# Tuning a Minibinder Against a Peroxiredoxin

The target is a thioredoxin-dependent peroxiredoxin from the Patescibacteria group.

Target sequence: MPPKKLLTVGSRAPSFTLKDAAGNAVSLKDFRGKKSVVLIFYPGDMTPGCTMQLCAIRDDWRKFAGTAVYGVNHADADSHNKFAKKFGLPFPLLIDKGKKVSARYGAIKQFFKARIIKRTVVGIGKDGRIFFLRRGMPKNSDILKAVASIV

Starting binder: DDLDDFDDIGHSPKEFKKARRYARRFLRAVKKFYGDEVYREARRLLKKAKDLKELEKKILKYGYDIGGDDDGFDDYEQLMALFKKFR

Folding the sequences together gives this model.
């Protein structure tokens, strides 16, 4: 029986190691004690909603200084590179092949036998615990207030 | 091309052609935005349609199921805009 992983604020964030589009391995453990991490799970590259959300982060990029930000979905490096280049995204997009990390973070909705990554923003503190969890596209101000609150 | 599997949906050559066009537009958008896993499942489900009317209903239903979002923003309207060209 897979565990019922209902994540809430205060939960220990599930571990991960994922590659970005340049092939660099990014592991959650690398940020422990060093930086807060914001993960943006999104269903697909180039969709209008995903573009709007990630471009809003880009537009406020200076305000995210000191915070590690990553987009996450299943698309490959070529797709991520094209998306990031087209819209000037200043943060890496991670490759969640098989959608396993998205599933561990509860960022999946089911379409019959297929899984769709559900828009989810997760903030993870230096202590490895979730301090922000929101479905959909929260405003940057909400994310930034949460980041400021846990320093 | 998996879209040839839609050649027998309907009751006339005109309906066969429309069914193929509608399925092609929808499934290409699904594959582009949501990837192969969602595309293959959507294709499998659309193949069950017996006529053009049923195919259209399935496209509308699955477009909502795929593109909808609990939190008030979704890609459904963008997916459906691609179908305006079916009319």
């Amino acid at each position: 029986m897979p565990p019922k992983k209902l994540l809430t604020v205060g939960s220990r964030a599930p571990s991960f190691t994922l590659k970005d589009a340049a092939g660099n391995a990014v592991s959650l453990k690398d940020f422990r004690g060093k930086k807060s991490v914001v993960l943006i799970f999104y269903p697909g590259d180039m969709t209008p909603g995903c573009t709007m959300q990630l471009c809003a982060i880009r537009d406020d990029w200076r305000k995210f200084a000191g915070t590690a930000v990553y987009g996450v979905n299943h698309a490959d490096a070529d797709s991520h590179n094209k998306f990031a280049k087209k819209f000037g995204l200043p943060f890496p997009l991670l490759i969640d092949k098989g959608k396993k990390v998205s599933a561990r973070y509860g960022a999946i909705k089911q379409f019959f036998k297929a899984r769709i990554i559900k828009r989810t923003v997760v903030g993870i503190g230096k202590d490895g615990r979730i301090f922000f969890l929101r479905r959909g596209m929260p405003k940057n101000s909400d994310i930034l207030k949460a980041v400021a609150s846990i320093v | 091309d998996d879209l040839d599997d839609f050649d027998d949906i309907g009751h006339s050559p005109k309906e066969f052609k429309k069914a193929r066009r509608y399925a092609r537009r929808f499934l290409r958008a699904v594959k582009k935005f949501y990837g192969d896993e969602v595309y293959r499942e959507a294709r499998r489900l659309l193949k069950k349609a017996k006529d053009l009317k049923e195919l259209e209903k399935k496209i509308l239903k699955y477009g909502y199921d795929i593109g909808g979002d609990d939190d008030g923003f979704d890609d459904y309207e963008q997916l459906m805009a691609l179908f305006k060209k079916f009319r």

All structures and binding changes described here are computed predictions, not laboratory measurements.

## Trial 1: A29L+G67A

The A29L+G67A substitutions enhance predicted affinity for the target. Binder position 29, in helix 1, has no lasting target contact as either residue, and position 67, in helix 3, only grazes target Lys109. Elsewhere, binder Asp75 gains a hydrogen bond to the backbone of target Gly49. Leucine offers more nonpolar bulk and alanine favors helices more than glycine does, so a steadier fold may be responsible. This variant becomes the parent, the design on which further mutations are made.

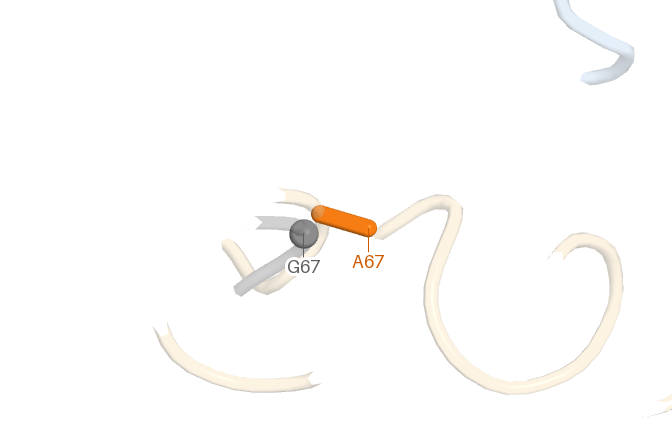
G67A, with no target residue near enough to draw; close-ups show old side chains in gray, new ones in orange and target residues in blue. Only one of the repeated predictions is pictured each time, with dashes for its possible hydrogen bonds; the text follows the consensus of the predictions, so the two can differ.

## Trial 2: D69E+Q78E

For D69E+Q78E, the prediction shows no real departure from the parent. Binder loop residue 69 stays acidic and still brushes target Lys118 and Arg119. In helix 4, Glu78 rests against target Pro48 as glutamine did, which suits their similar shapes. The parent is kept.

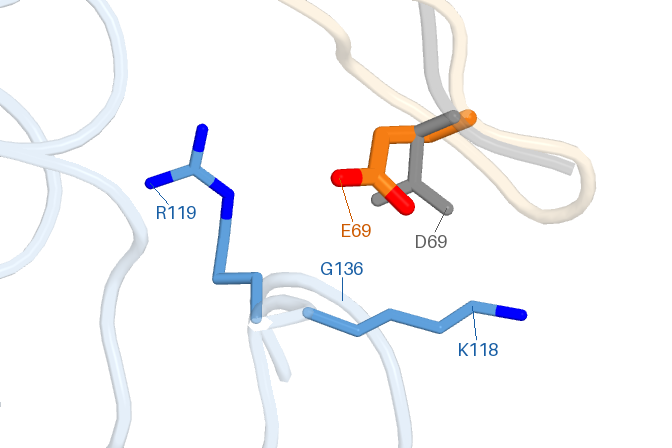
D69E with target Lys118, Arg119 and Gly136.

## Trial 3: G35Q+R44I

Bearing G35Q+R44I, the binder is expected to bind the target less readily. Its loop residue Gly35 hardly reached target His74, whereas Gln35 lies against that residue and hydrogen-bonds to it and to the backbone of target Arg115. In helix 2, Ile44 gives up arginine's faint contact with target Phe112. Meanwhile binder Glu37 loses its salt bridge to Arg115, and binder Glu41 leaves target Ala114. The new bonds may come at the expense of more useful ones, and both mutations are dropped.

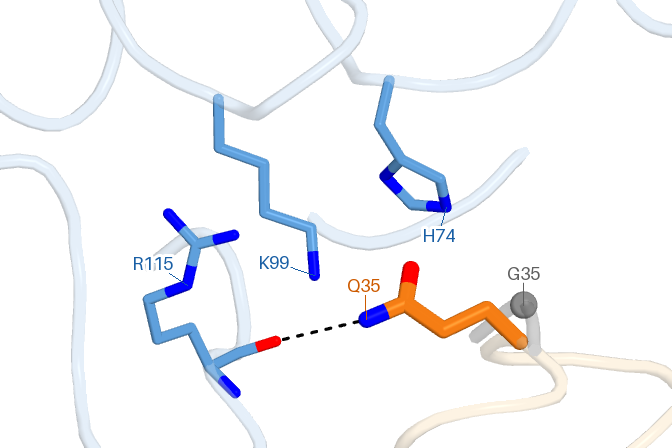
G35Q with target His74, Lys99 and Arg115.

## Trial 4: F33K+V38M

With F33K+V38M, modelled binding comes out far weaker than for the parent. Binder Phe33, in helix 1, lay against target Met46 and Thr47, and Val38, in helix 2, against target Ile116. The variant cannot be placed reliably, so its contacts are unknown. A charge replacing an aromatic ring, or a longer chain replacing compact valine, could each spoil nonpolar packing. The parent stands.

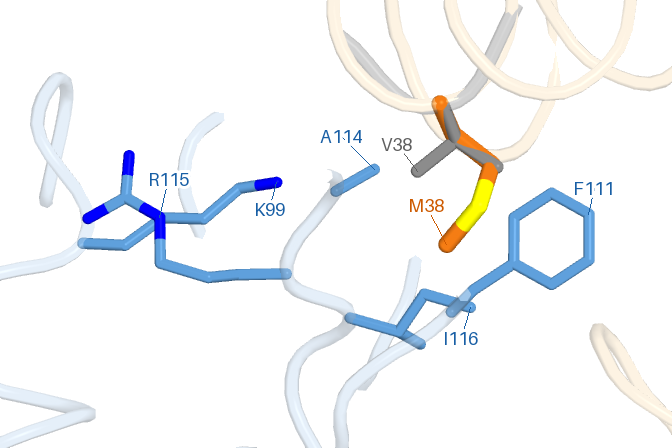
V38M, with the variant laid onto the parent's pose, near target Lys99, Phe111, Ala114, Arg115 and Ile116.

## Trial 5: D74F+Q78E+A81S

Carrying D74F+Q78E+A81S, the binder forms a predicted interaction that roughly matches the parent's. All three sites lie in helix 4. Unlike aspartate, Phe74 settles against target Met52 and Met137, but binder Phe73 loses its hold on target Gly49 and Met137, so one ring may simply substitute for the other. Glu78 still meets target Pro48, and residue 81 stays clear of the target. Nothing is carried forward.

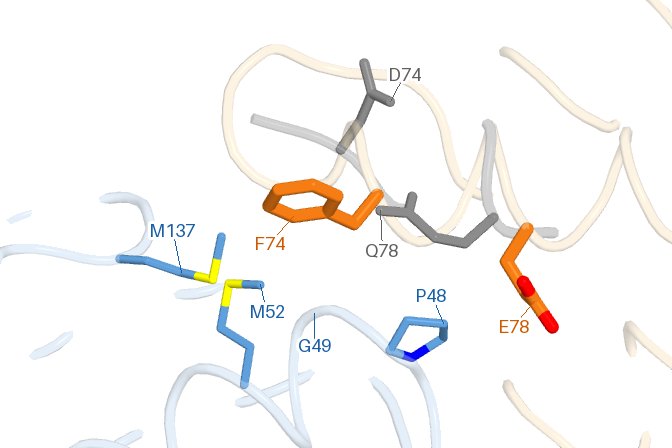
Q78E and D74F with target Pro48, Gly49, Met52 and Met137.

## Trial 6: L45I+A67Q+D70N

If L45I+A67Q+D70N is engineered into the binder, the target is predicted to find it a much looser partner. Ile45, in helix 2, retains leucine's contacts with target Phe111 and Phe112, and residue 67 still only skims target Lys109. In the loop, Asn70 trades a marginal contact with target Lys118 for a hydrogen bond to the backbone of target Arg119. Binder Gly68 and Asp75 lose hydrogen bonds to target Lys109 and Thr47, respectively. Removing an acid near basic target residues may contribute, but no mutation is isolated, and all are discarded.

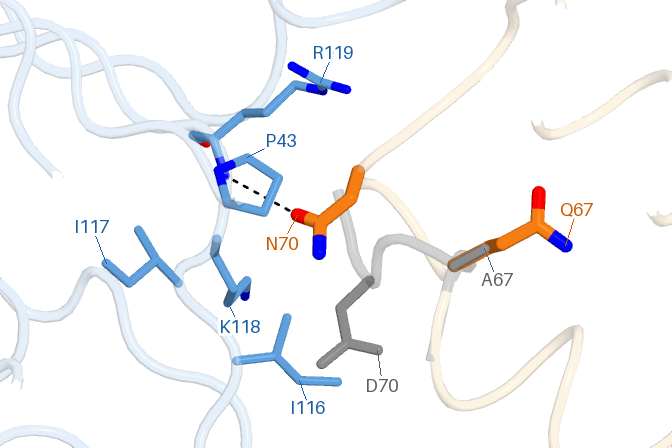
D70N and A67Q, with the old binder laid onto the new pose, near target Pro43, Ile116, Ile117, Lys118 and Arg119.

## Trial 7: L3F+H11F+R25A

The L3F+H11F+R25A substitutions raise predicted affinity. Binder loop positions 3 and 11 and helix 1 position 25 make no persistent target contact before or after, and binder Asp75 even loses its hydrogen bond to target Thr47. The contacts do not explain the gain, which may arise within the binder's own fold. This variant becomes the parent.

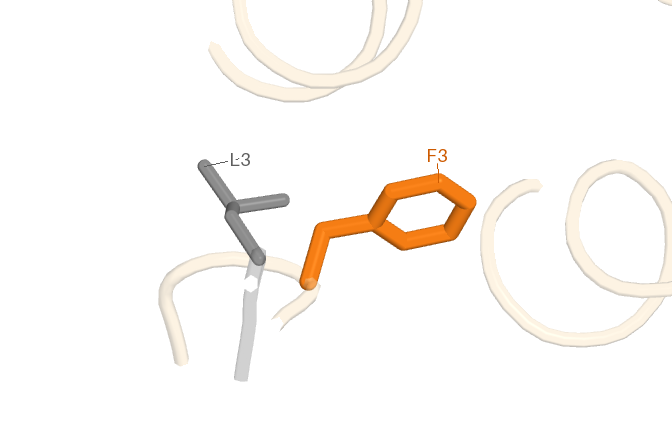
L3F, with no target residue near enough to draw.

## Trial 8: G63A+D74F+Q78E

For G63A+D74F+Q78E, the prediction is a decline from the parent. Binder residue 63, in helix 3, remains out of contact. Asp74 lightly touched target Met52, but in this background Phe74 finds no stable partner, and Glu78 keeps only a glancing contact with target Pro48. Binder Ala42 also leaves target Phe111. Helix 4 appears less well seated, and the parent is retained.

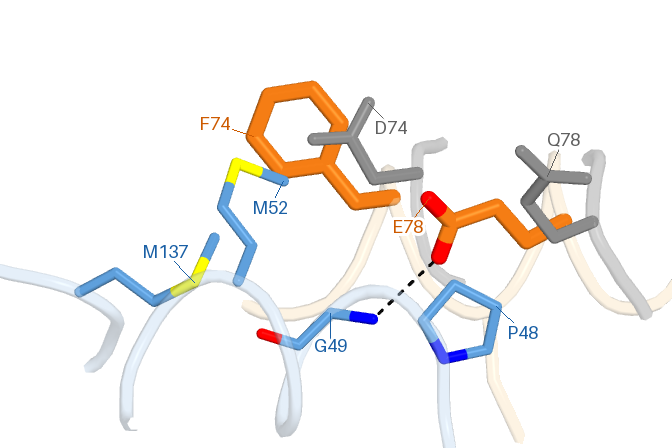
Q78E and D74F with target Pro48, Gly49, Met52 and Met137.

## Trial 9: D74F+Q78E

With just D74F+Q78E, the binder is expected to bind far less readily. Phe74 again lacks a partner, and Glu78 now loses target Pro48 altogether. Comparison with trial 8 suggests that G63A softened the damage, though the contacts do not show how. The pair is set aside.

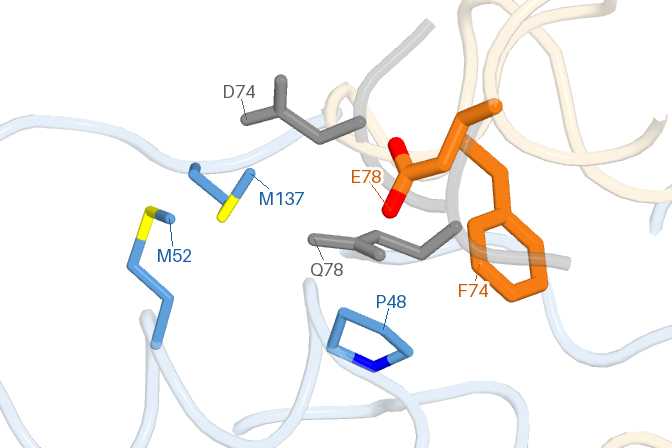
D74F and Q78E with target Pro48, Met52 and Met137.

## Trial 10: D74F+A81S

With D74F+A81S, computed binding comes out weaker than for the parent. Neither new side chain engages the target. Binder Asp75 loses its hydrogen bond to target Gly49 and its salt bridge to target Arg119, and binder Gln78 slips off target Pro48. Helix 4 can therefore lose its grip without Q78E, which casts suspicion on Phe74. The parent stays.

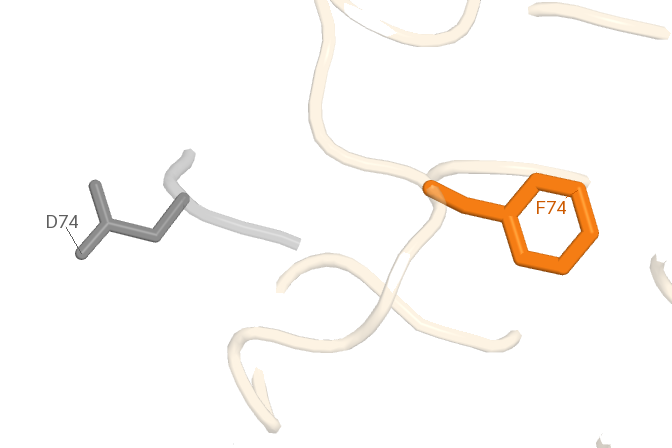
D74F, with the old binder laid onto the new pose and no target residue near enough to draw.

## Trial 11: P13G+E15D+D74F

Carrying P13G+E15D+D74F, the binder forms a weaker modelled interaction than the parent. Positions 13 and 15, in helix 1, remain off the interface, and Phe74 is unengaged. Binder Asp75 and Gln78 suffer the same losses as in trial 10. Binder Asp70 gains bonds to target Lys109 and Arg119, and binder Asp71 to target Thr47, apparently without compensating. These mutations are not kept.

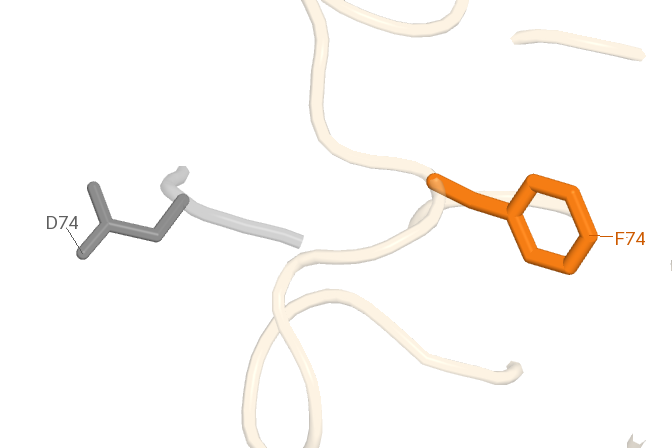
D74F, with the old binder laid onto the new pose and no target residue near enough to draw.

## Trial 12: E54S+Q78E

If E54S+Q78E is introduced, the target is predicted to find the binder an essentially unchanged partner. Binder position 54, in helix 3, contacts the target in neither form, and Glu78 preserves the packing on target Pro48. As in trial 2, glutamate seems tolerated here while Asp74 remains. The parent is kept.

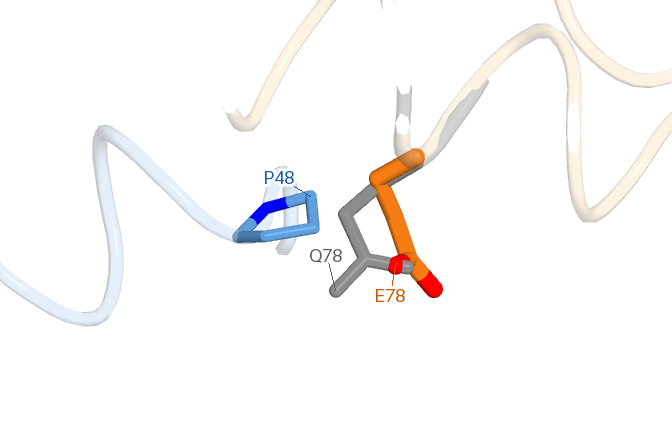
Q78E with target Pro48.

## Trial 13: E15D+L60A

The E15D+L60A substitutions are about neutral with respect to predicted affinity. These binder side chains, in helices 1 and 3, are shortened without any direct contact at stake. The tolerance of Asp15 suggests that it was not the main problem in trial 11. Neither mutation is adopted.

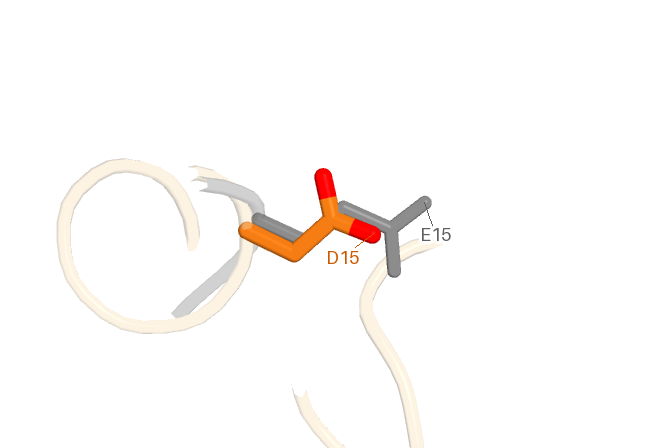
E15D, with no target residue near enough to draw.

## Trial 14: R43K+D74F+F86L

For R43K+D74F+F86L, predicted affinity falls below the parent's. Binder positions 43, in helix 2, and 86, in helix 4, stay out of contact, and Phe74 again finds no partner. Binder Asp71 gains hydrogen bonds to target Thr47 and Gly49, but binder Asp75 releases Gly49 and Arg119, and binder Ala42 leaves target Phe111. Every D74F variant of this parent has now declined, implicating that mutation, although it is never tested alone and was tolerated in trial 5. The parent stands.

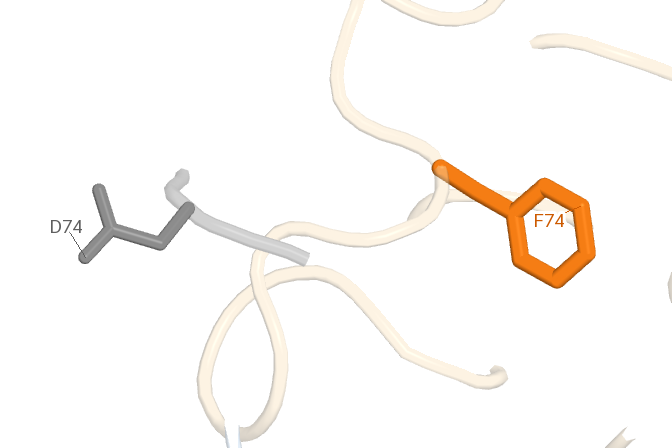
D74F, with the old binder laid onto the new pose and no target residue near enough to draw.

## Trial 15: F73G+A81S

Bearing F73G+A81S, the binder is expected to bind much as before. Its Phe73 touched target Gly49 and Met137 in the starting design but has no steady contact in this parent, which may be why removing the ring costs so little. Residue 81 remains uninvolved. The parent is unchanged.

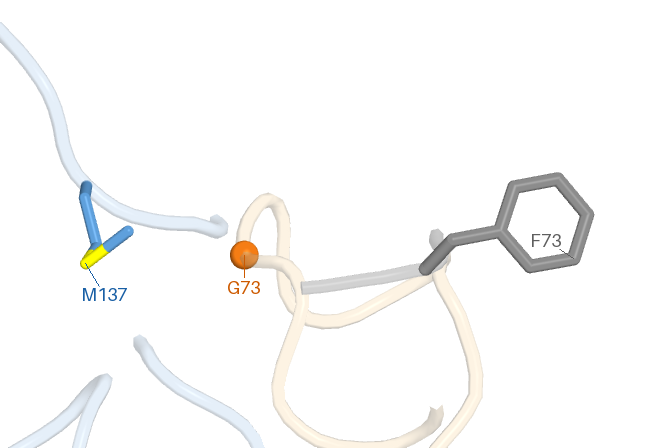
F73G, with the old binder laid onto the new pose, near target Met137.

## Trial 16: Y62I+D71S

With Y62I+D71S, predicted binding comes out weaker than for the parent. Binder Tyr62, in helix 3, spanned target Phe111 and Phe112, whereas isoleucine reaches only Phe111. Loop residue 71 merely shifts its fleeting contact from target Met137 to Arg135 and Gly136. Binder Glu41 loses its backbone hydrogen bond to target Lys113 and its packing on Ala114. The smaller residue at 62 plausibly supports this patch less well, though the lost charge at 71 may also matter. Both mutations are dropped.

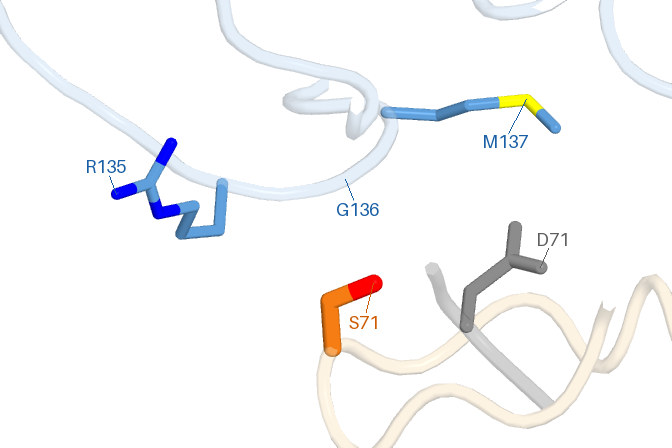
D71S with target Arg135, Gly136 and Met137.

## What the target asks of a binder

The best design overall comes from trial 7. It carries L3F+H11F+R25A+A29L+G67A, has a confidently modelled interface, and is predicted to bind better than the start.

Final binder: DDFDDFDDIGFSPKEFKKARRYARAFLRLVKKFYGDEVYREARRLLKKAKDLKELEKKILKYGYDIAGDDDGFDDYEQLMALFKKFR

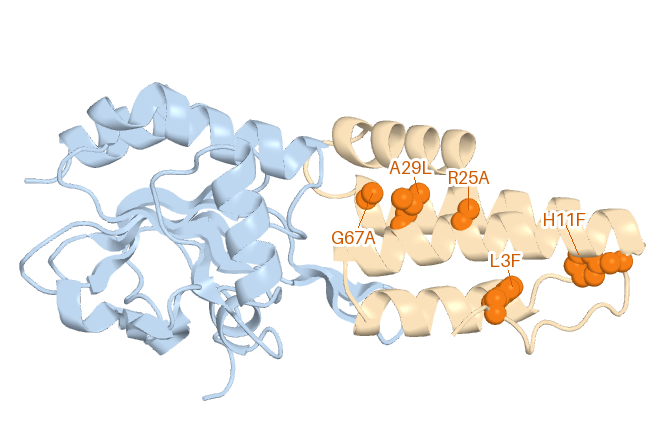
The final complex, with the target in pale blue, the binder in pale orange and side chains that differ from the start as orange spheres.

The predictions favor nonpolar cover for target Phe111, Phe112 and Ile116, supplied by binder Val38, Ala42, Leu45, Tyr62 and Ile66, with a broad aromatic apparently useful at 62. The binder's aromatic Phe33 and Tyr34 cover target Met46, Thr47 and Pro43.

Around this packing, the models favor acidic binder residues. Glu37 pairs with target Lys99 and Arg115, Asp69 with Lys109 and Lys118, and Asp75 with Arg119, while Glu41 bonds to the Lys113 backbone. Binder position 78 accepts glutamine or glutamate against target Pro48 when Asp74 is retained.

The predictions argue against phenylalanine at binder position 74 in the final background and, less certainly because mutations were combined, against a charge at 33, added bulk at 35 or 38, or lost acids at 70 and 71. Both predicted gains came from positions with little or no target contact, so the favored approach is to preserve the interface side chains and refine the scaffold behind them.